The target was a GIY-YIG nuclease family protein from Pseudomonadota, or possibly one domain of it.

Target sequence: MKMQGWVYVATMNNVNSVVKVCCSDEDPVLIINEWAEHAGIPGSANLEYAALVDCPRRVEKKVYEDLKEFNTKNDWFQVTALQAMAAIKSEKKARVFEEKGSLINTR

Starting minibinder, 92 residues: SEPETLAEQTQVILESMPEEERERVWDAIDAGETAEEVAALIEKSSSEAARRRARRVKRLLAAAGKGGGRYRFLAQVFIDLLILIMIQMAQQ

Folding the sequences together gives this model.
Amino acid sequence: MKMQGWVYVATMNNVNSVVKVCCSDEDPVLIINEWAEHAGIPGSANLEYAALVDCPRRVEKKVYEDLKEFNTKNDWFQVTALQAMAAIKSEKKARVFEEKGSLINTR
Amino acid sequence: SEPETLAEQTQVILESMPEEERERVWDAIDAGETAEEVAALIEKSSSEAARRRARRVKRLLAAAGKGGGRYRFLAQVFIDLLILIMIQMAQQ
Repeated sequence: MKMQGWVYVATMNNVNSVVKVCCSDEDPVLIINEWAEHAGIPGSANLEYAALVDCPRRVEKKVYEDLKEFNTKNDWFQVTALQAMAAIKSEKKARVFEEKGSLINTR
Repeated sequence: SEPETLAEQTQVILESMPEEERERVWDAIDAGETAEEVAALIEKSSSEAARRRARRVKRLLAAAGKGGGRYRFLAQVFIDLLILIMIQMAQQ
């Protein structure tokens, strides 16, 4: 059985210059919306980029290693969403089944 | 008055704490302390506003049921909010 999952980049309104990079077996849109609801700030989280891949933990691990000098705390990184997306895409051994998010919706 | 959201409670906690107390919270998160341990640290703050809200956060977590998925999710939301708000404060 393949272990498909999402690797995604999320931002928060009014919090500049940091992004969250995570993996999940659930739709990241649902996850970030639920996060915002529990925080009491619905609509404040944005999905910038997500890729459904065959090796989400490998991709996440590579991104964390590539961006570790910009790691602020936990899974938050002081990089642009474009830089985080580029790091995700840099894992060339990952098979990508689907992509979404604000960075690719306006191609 | 209207109930404060978790984001509002966390904002008031951090704004009311002296910088050295915020640094202790940051260090506790870095050390991998749980949301309950961090809230307990805030309960020792010199700020009554921070102490009061840390107790409310602990009650919220307890009501979610320790060891459950809702508890774990709320704990993560609280820790994320502490991180994000401290980053935002540092950018000012």

The site on the target combined a helical face carrying E34, W35, H38 and A39, the strand residues M12 and K20, and loops around V15, G40 and T72 to W76. All structures and binding outcomes here were computed, with no experimental measurements behind them. Each candidate carried one substitution in the binder and was compared with the current lead, initially the starting design.

The first candidate was L81F, in binder helix 5, where leucine lay against target W35 and A39. The substitution greatly weakened predicted affinity. Phenylalanine kept those partners and reached target H38, but binder L6 lost its contact with target A39. The ring probably crowded an already filled space.

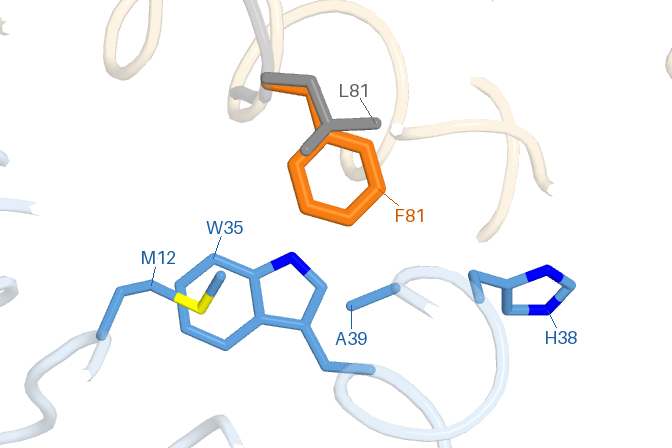
L81F beside target M12, W35, H38 and A39, with the old side chain gray, the new one orange and target residues blue. Here and below, any dashes link polar atoms that lie close in one sampled model; the text follows the consensus of the predictions, so the two can differ.

I83H replaced a helix 5 isoleucine that rested on target K73, N74 and W76. Predicted affinity stood far below that of the current lead. Histidine hydrogen-bonded to target T72, but binder W26 lost target T72 and K73, and binder I87 also lost T72. The polar ring seemed to disturb packing along this loop by more than a hydrogen bond could repay.

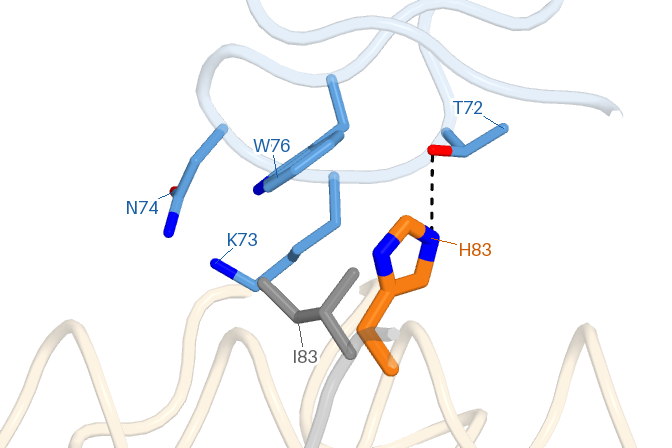
I83H with target T72, K73, N74 and W76.

R70H changed a helix 5 arginine that hydrogen-bonded to target H38. In modeled binding, the candidate was on par with the current lead, and it was not kept. Histidine leaned against H38 instead, suggesting that the hydrogen bond was replaceable.

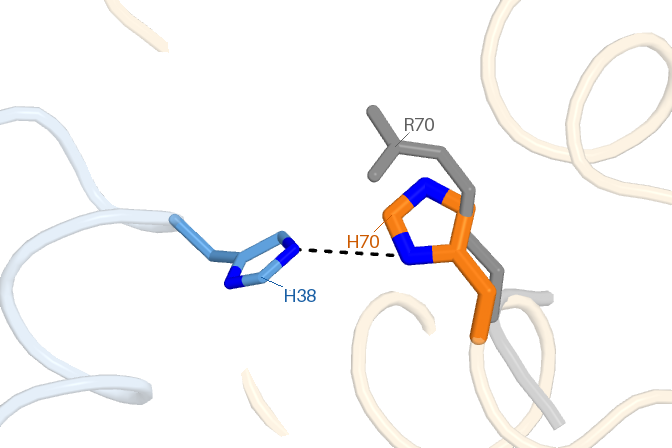
R70H with target H38.

D30I, in helix 2, removed an aspartate that touched target K73 and formed a salt bridge with it. When the substitution was modeled, the complex was destabilized. Isoleucine contacted target T72 and K73, while binder W26 lost its packing against K73. The missing charge, the branched bulk beside the loop, or both could have been responsible.

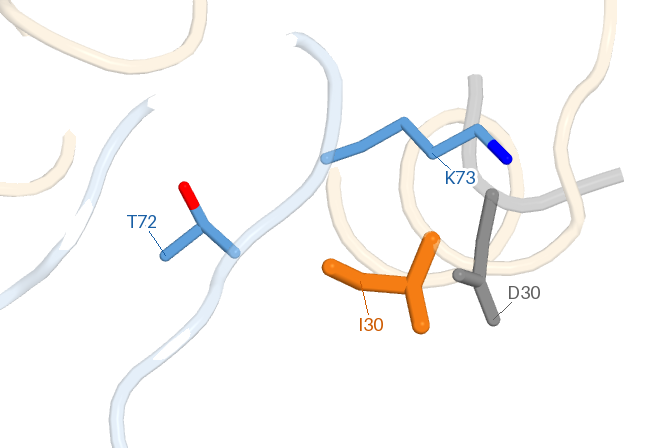
D30I with target T72 and K73.

L84I altered a helix 5 leucine nestled among target M12, V15, W35 and W76. The predicted interaction was neither stronger nor weaker, so the current lead stayed. Isoleucine retained only V15 and W76, while binder Q88 gained contact with target V15. This hydrophobic patch apparently accepted either aliphatic shape.

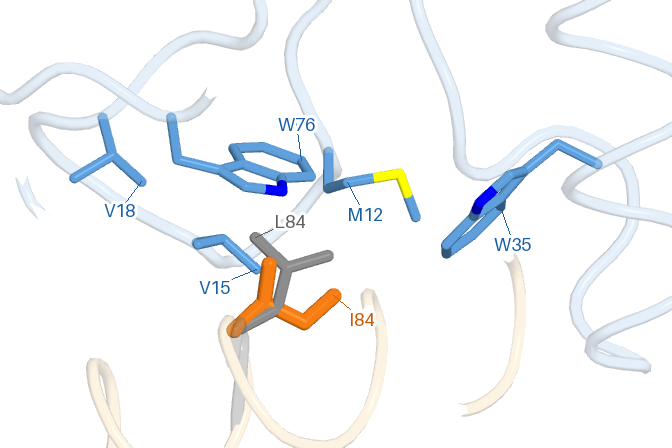
L84I among target M12, V15, V18, W35 and W76.

D80M replaced a helix 5 aspartate that formed a salt bridge with target K20 and both packed against and hydrogen-bonded to target W35 and W76, although it sat near the like charge of target D75. The substitution sharply weakened predicted affinity. The binder could no longer be placed reliably, so no new contacts could be read. Methionine lacks the carboxylate that pairs with lysine and accepts hydrogen bonds from tryptophans, and that network was probably an anchor.

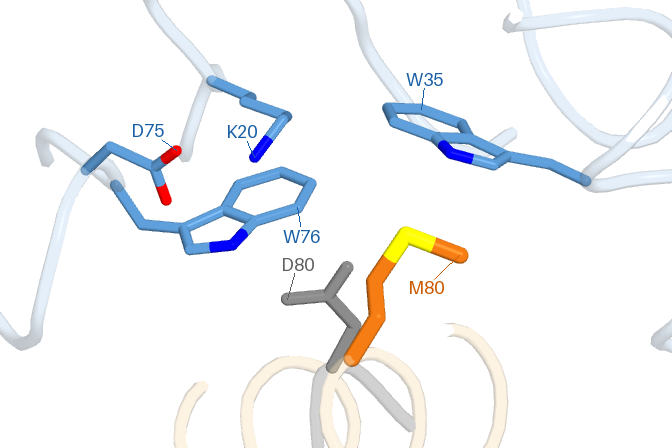
D80M with target K20, W35, D75 and W76.

V77Y changed a helix 5 valine seated against target W35, H38 and A39. Computed affinity fell far below that of the current lead. No trustworthy bound arrangement emerged, leaving the cause uncertain. Tyrosine was plausibly too large for a spot where the binder and target helices approached closely.

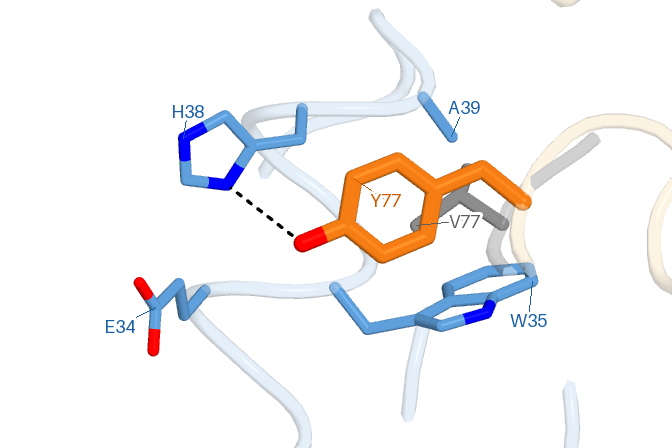
V77Y with target E34, W35, H38 and A39.

T5N lay in the loop before helix 1, where threonine touched target G40. Predicted binding was comparable to that of the current lead, and threonine stayed. Asparagine kept the contact and hydrogen-bonded to the G40 backbone, and binder A7 reached target I41. At the rim, a new hydrogen bond may only have replaced one with water.

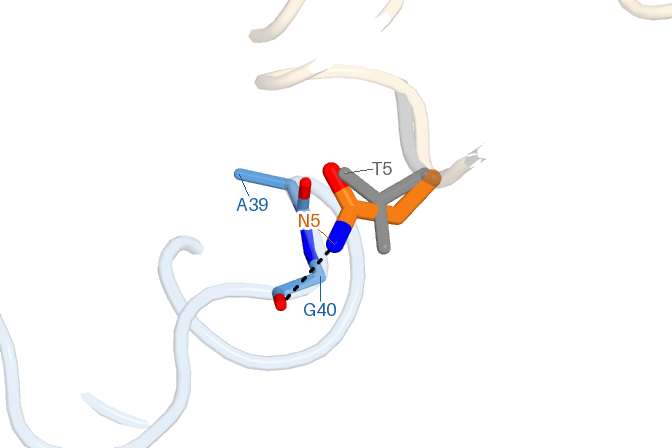
T5N with target A39 and G40.

D30G removed the helix 2 side chain that lay against target K73 and paired with its charge. The modeled complex was stabilized, and this candidate became the current lead. Glycine only grazed target K73 and N74, but binder W26 gained a backbone hydrogen bond with K73. Glycine and isoleucine both gave up the salt bridge, so size seemed the better explanation for their opposite outcomes. Clearing the space may have let the target loop settle against helix 2.

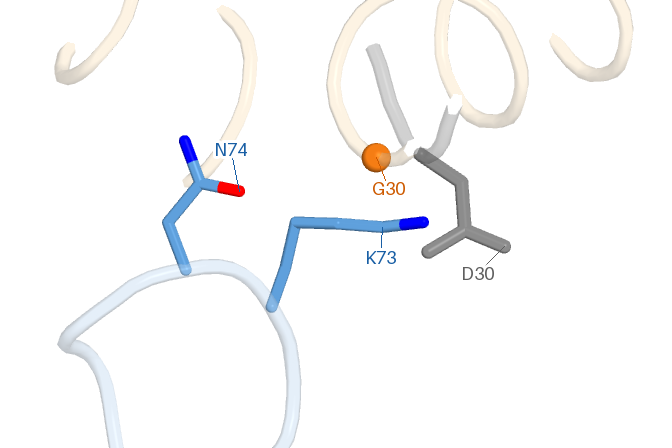
D30G with target K73 and N74.

F73Y, made on the D30G background, added a hydroxyl to a helix 5 ring that contacted target E34, W35 and H38. The interaction was predicted to be about as strong as before, and the substitution was set aside. Tyrosine traded W35 for target I31, and binder Q91 lost its hydrogen bond to the backbone of target N16. These shifts may have roughly canceled.

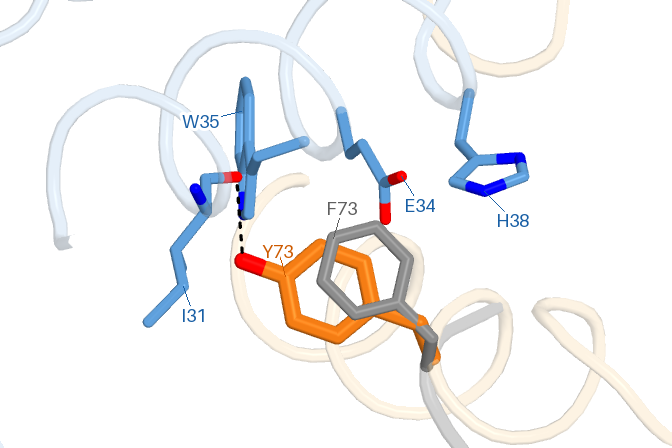
F73Y with target I31, E34, W35 and H38.

L84I was tried again with G30 in place, the leucine still touching target M12, V15, W35 and W76. It left predicted affinity essentially as it was and was not adopted. Isoleucine held M12 this time but again lost W35, which suggested that reaching W35 from this position was dispensable.

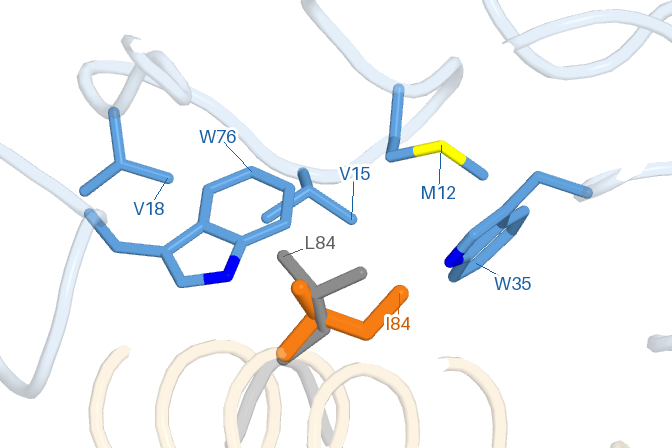
L84I with target M12, V15, V18, W35 and W76.

A7F enlarged a helix 1 alanine whose backbone hydrogen-bonded to that of target A39. Computed affinity stood level with that of the current lead, which was retained. Phenylalanine preserved the bond and added contact with target I41. The useful interaction here probably belonged to the main chain.

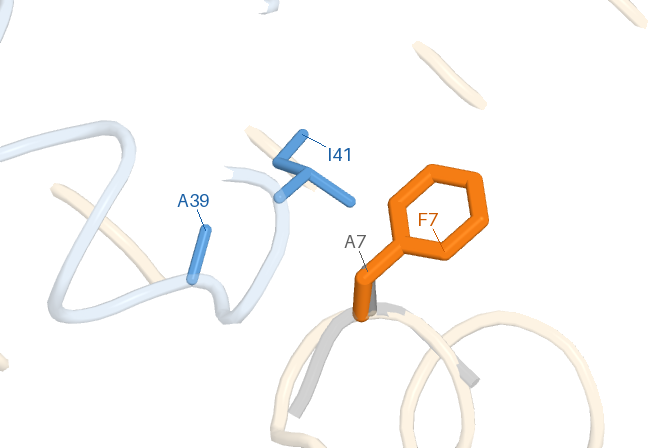
A7F with target A39 and I41.

Q76R replaced a helix 5 glutamine that only brushed target K20 and W35. In predicted binding, the candidate matched the current lead, and it was not carried forward. Arginine formed a salt bridge with target D75 but also approached the positive charge of target K20, so repulsion may have offset attraction.

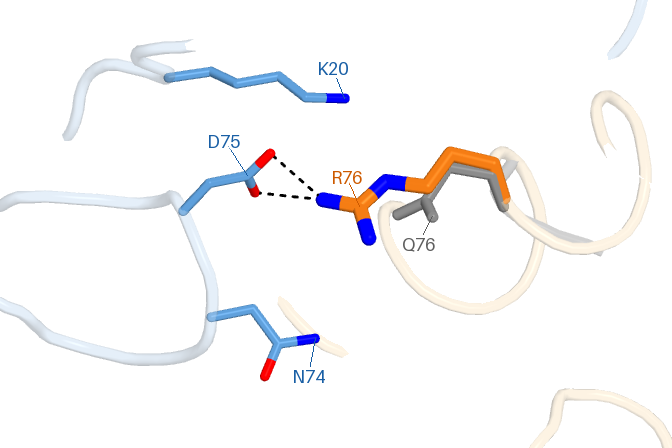
Q76R with target K20, N74 and D75.

E48P changed a helix 4 glutamate that had no persistent contact with the target. When it was modeled, the complex was essentially unaffected, and glutamate stayed. Proline made no lasting contact either. It can distort helices, but any such effect apparently did not reach the interface.

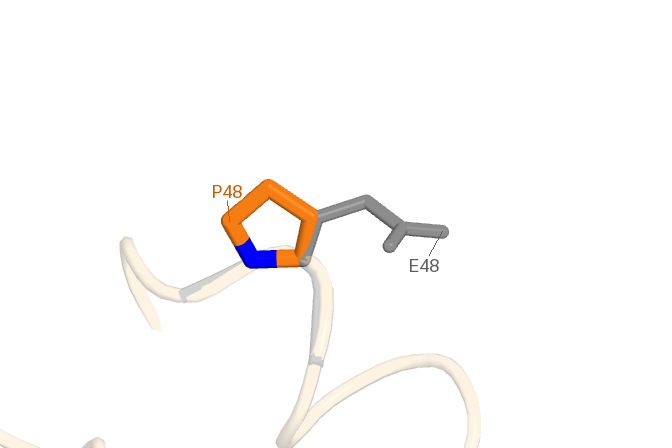
E48P, with no target residue near enough to be drawn.

Q88S shortened a helix 5 glutamine that hydrogen-bonded to the backbone of target N14. Relative to the current lead, the computed interaction was neither stronger nor weaker, and glutamine was kept. Serine did not consistently reach the target, so this peripheral bond likely contributed little.

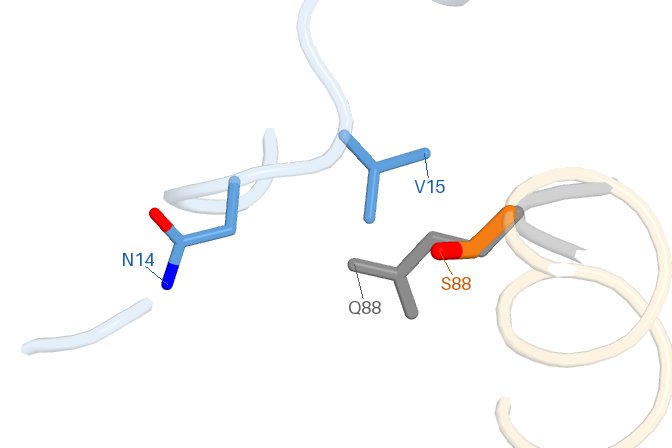
Q88S with target N14 and V15.

F73M replaced the helix 5 ring lying across target E34, W35 and H38. The substitution improved predicted affinity, and the candidate became the current lead. Methionine kept the same partners, while binder Q91 lost its bond to the backbone of target N16, so the contacts alone did not explain the gain. A flexible nonpolar chain may have fitted this surface better than the rigid ring of phenylalanine or tyrosine.

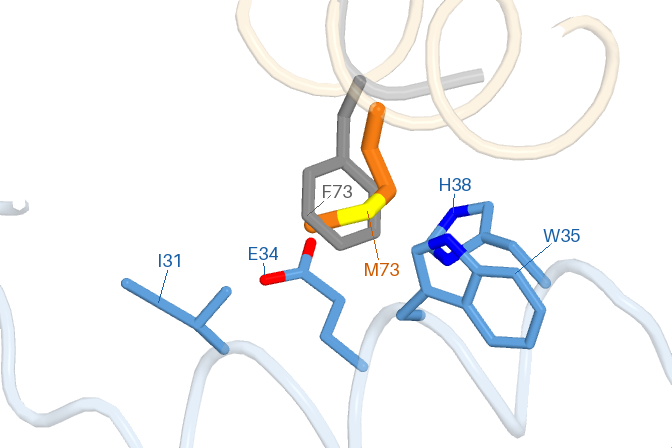
F73M with target I31, E34, W35 and H38.

The best design overall carried D30G and F73M and was predicted to bind far better than the starting design.

Final sequence: SEPETLAEQTQVILESMPEEERERVWDAIGAGETAEEVAALIEKSSSEAARRRARRVKRLLAAAGKGGGRYRMLAQVFIDLLILIMIQMAQQ

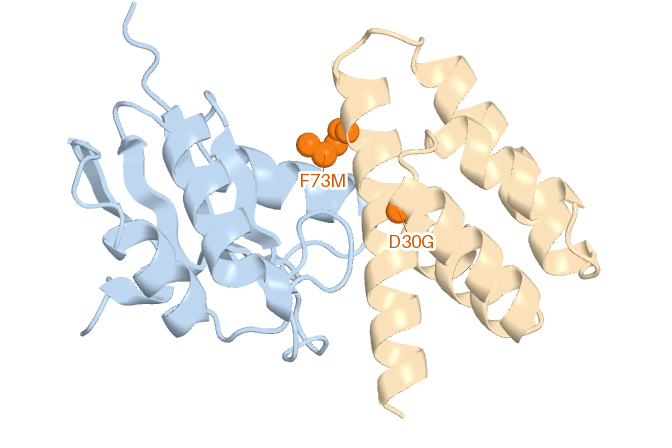
The whole final complex, with the target pale blue, the binder pale orange and the changes from the start, D30G and F73M, as orange spheres.

The predictions favored an interface carried by binder helix 5, with D80 presenting a carboxylate to target K20, W35 and W76. Around it they favored nonpolar side chains of modest size: flexible M73, compact V77 and L81 against the target helix, I83 against the target loop from T72 to W76, and leucine or isoleucine at position 84. On binder helix 2 they favored glycine at position 30, with W26 and I29 lying against target K73.

They disfavored aromatic bulk at binder positions 77 and 81, histidine at 83, isoleucine at 30 and loss of the carboxylate at 80. The substitutions tried at binder positions 5, 7, 48, 70, 76 and 88 made little predicted difference, so close fit at the center appeared to matter more than added bonds at the edge.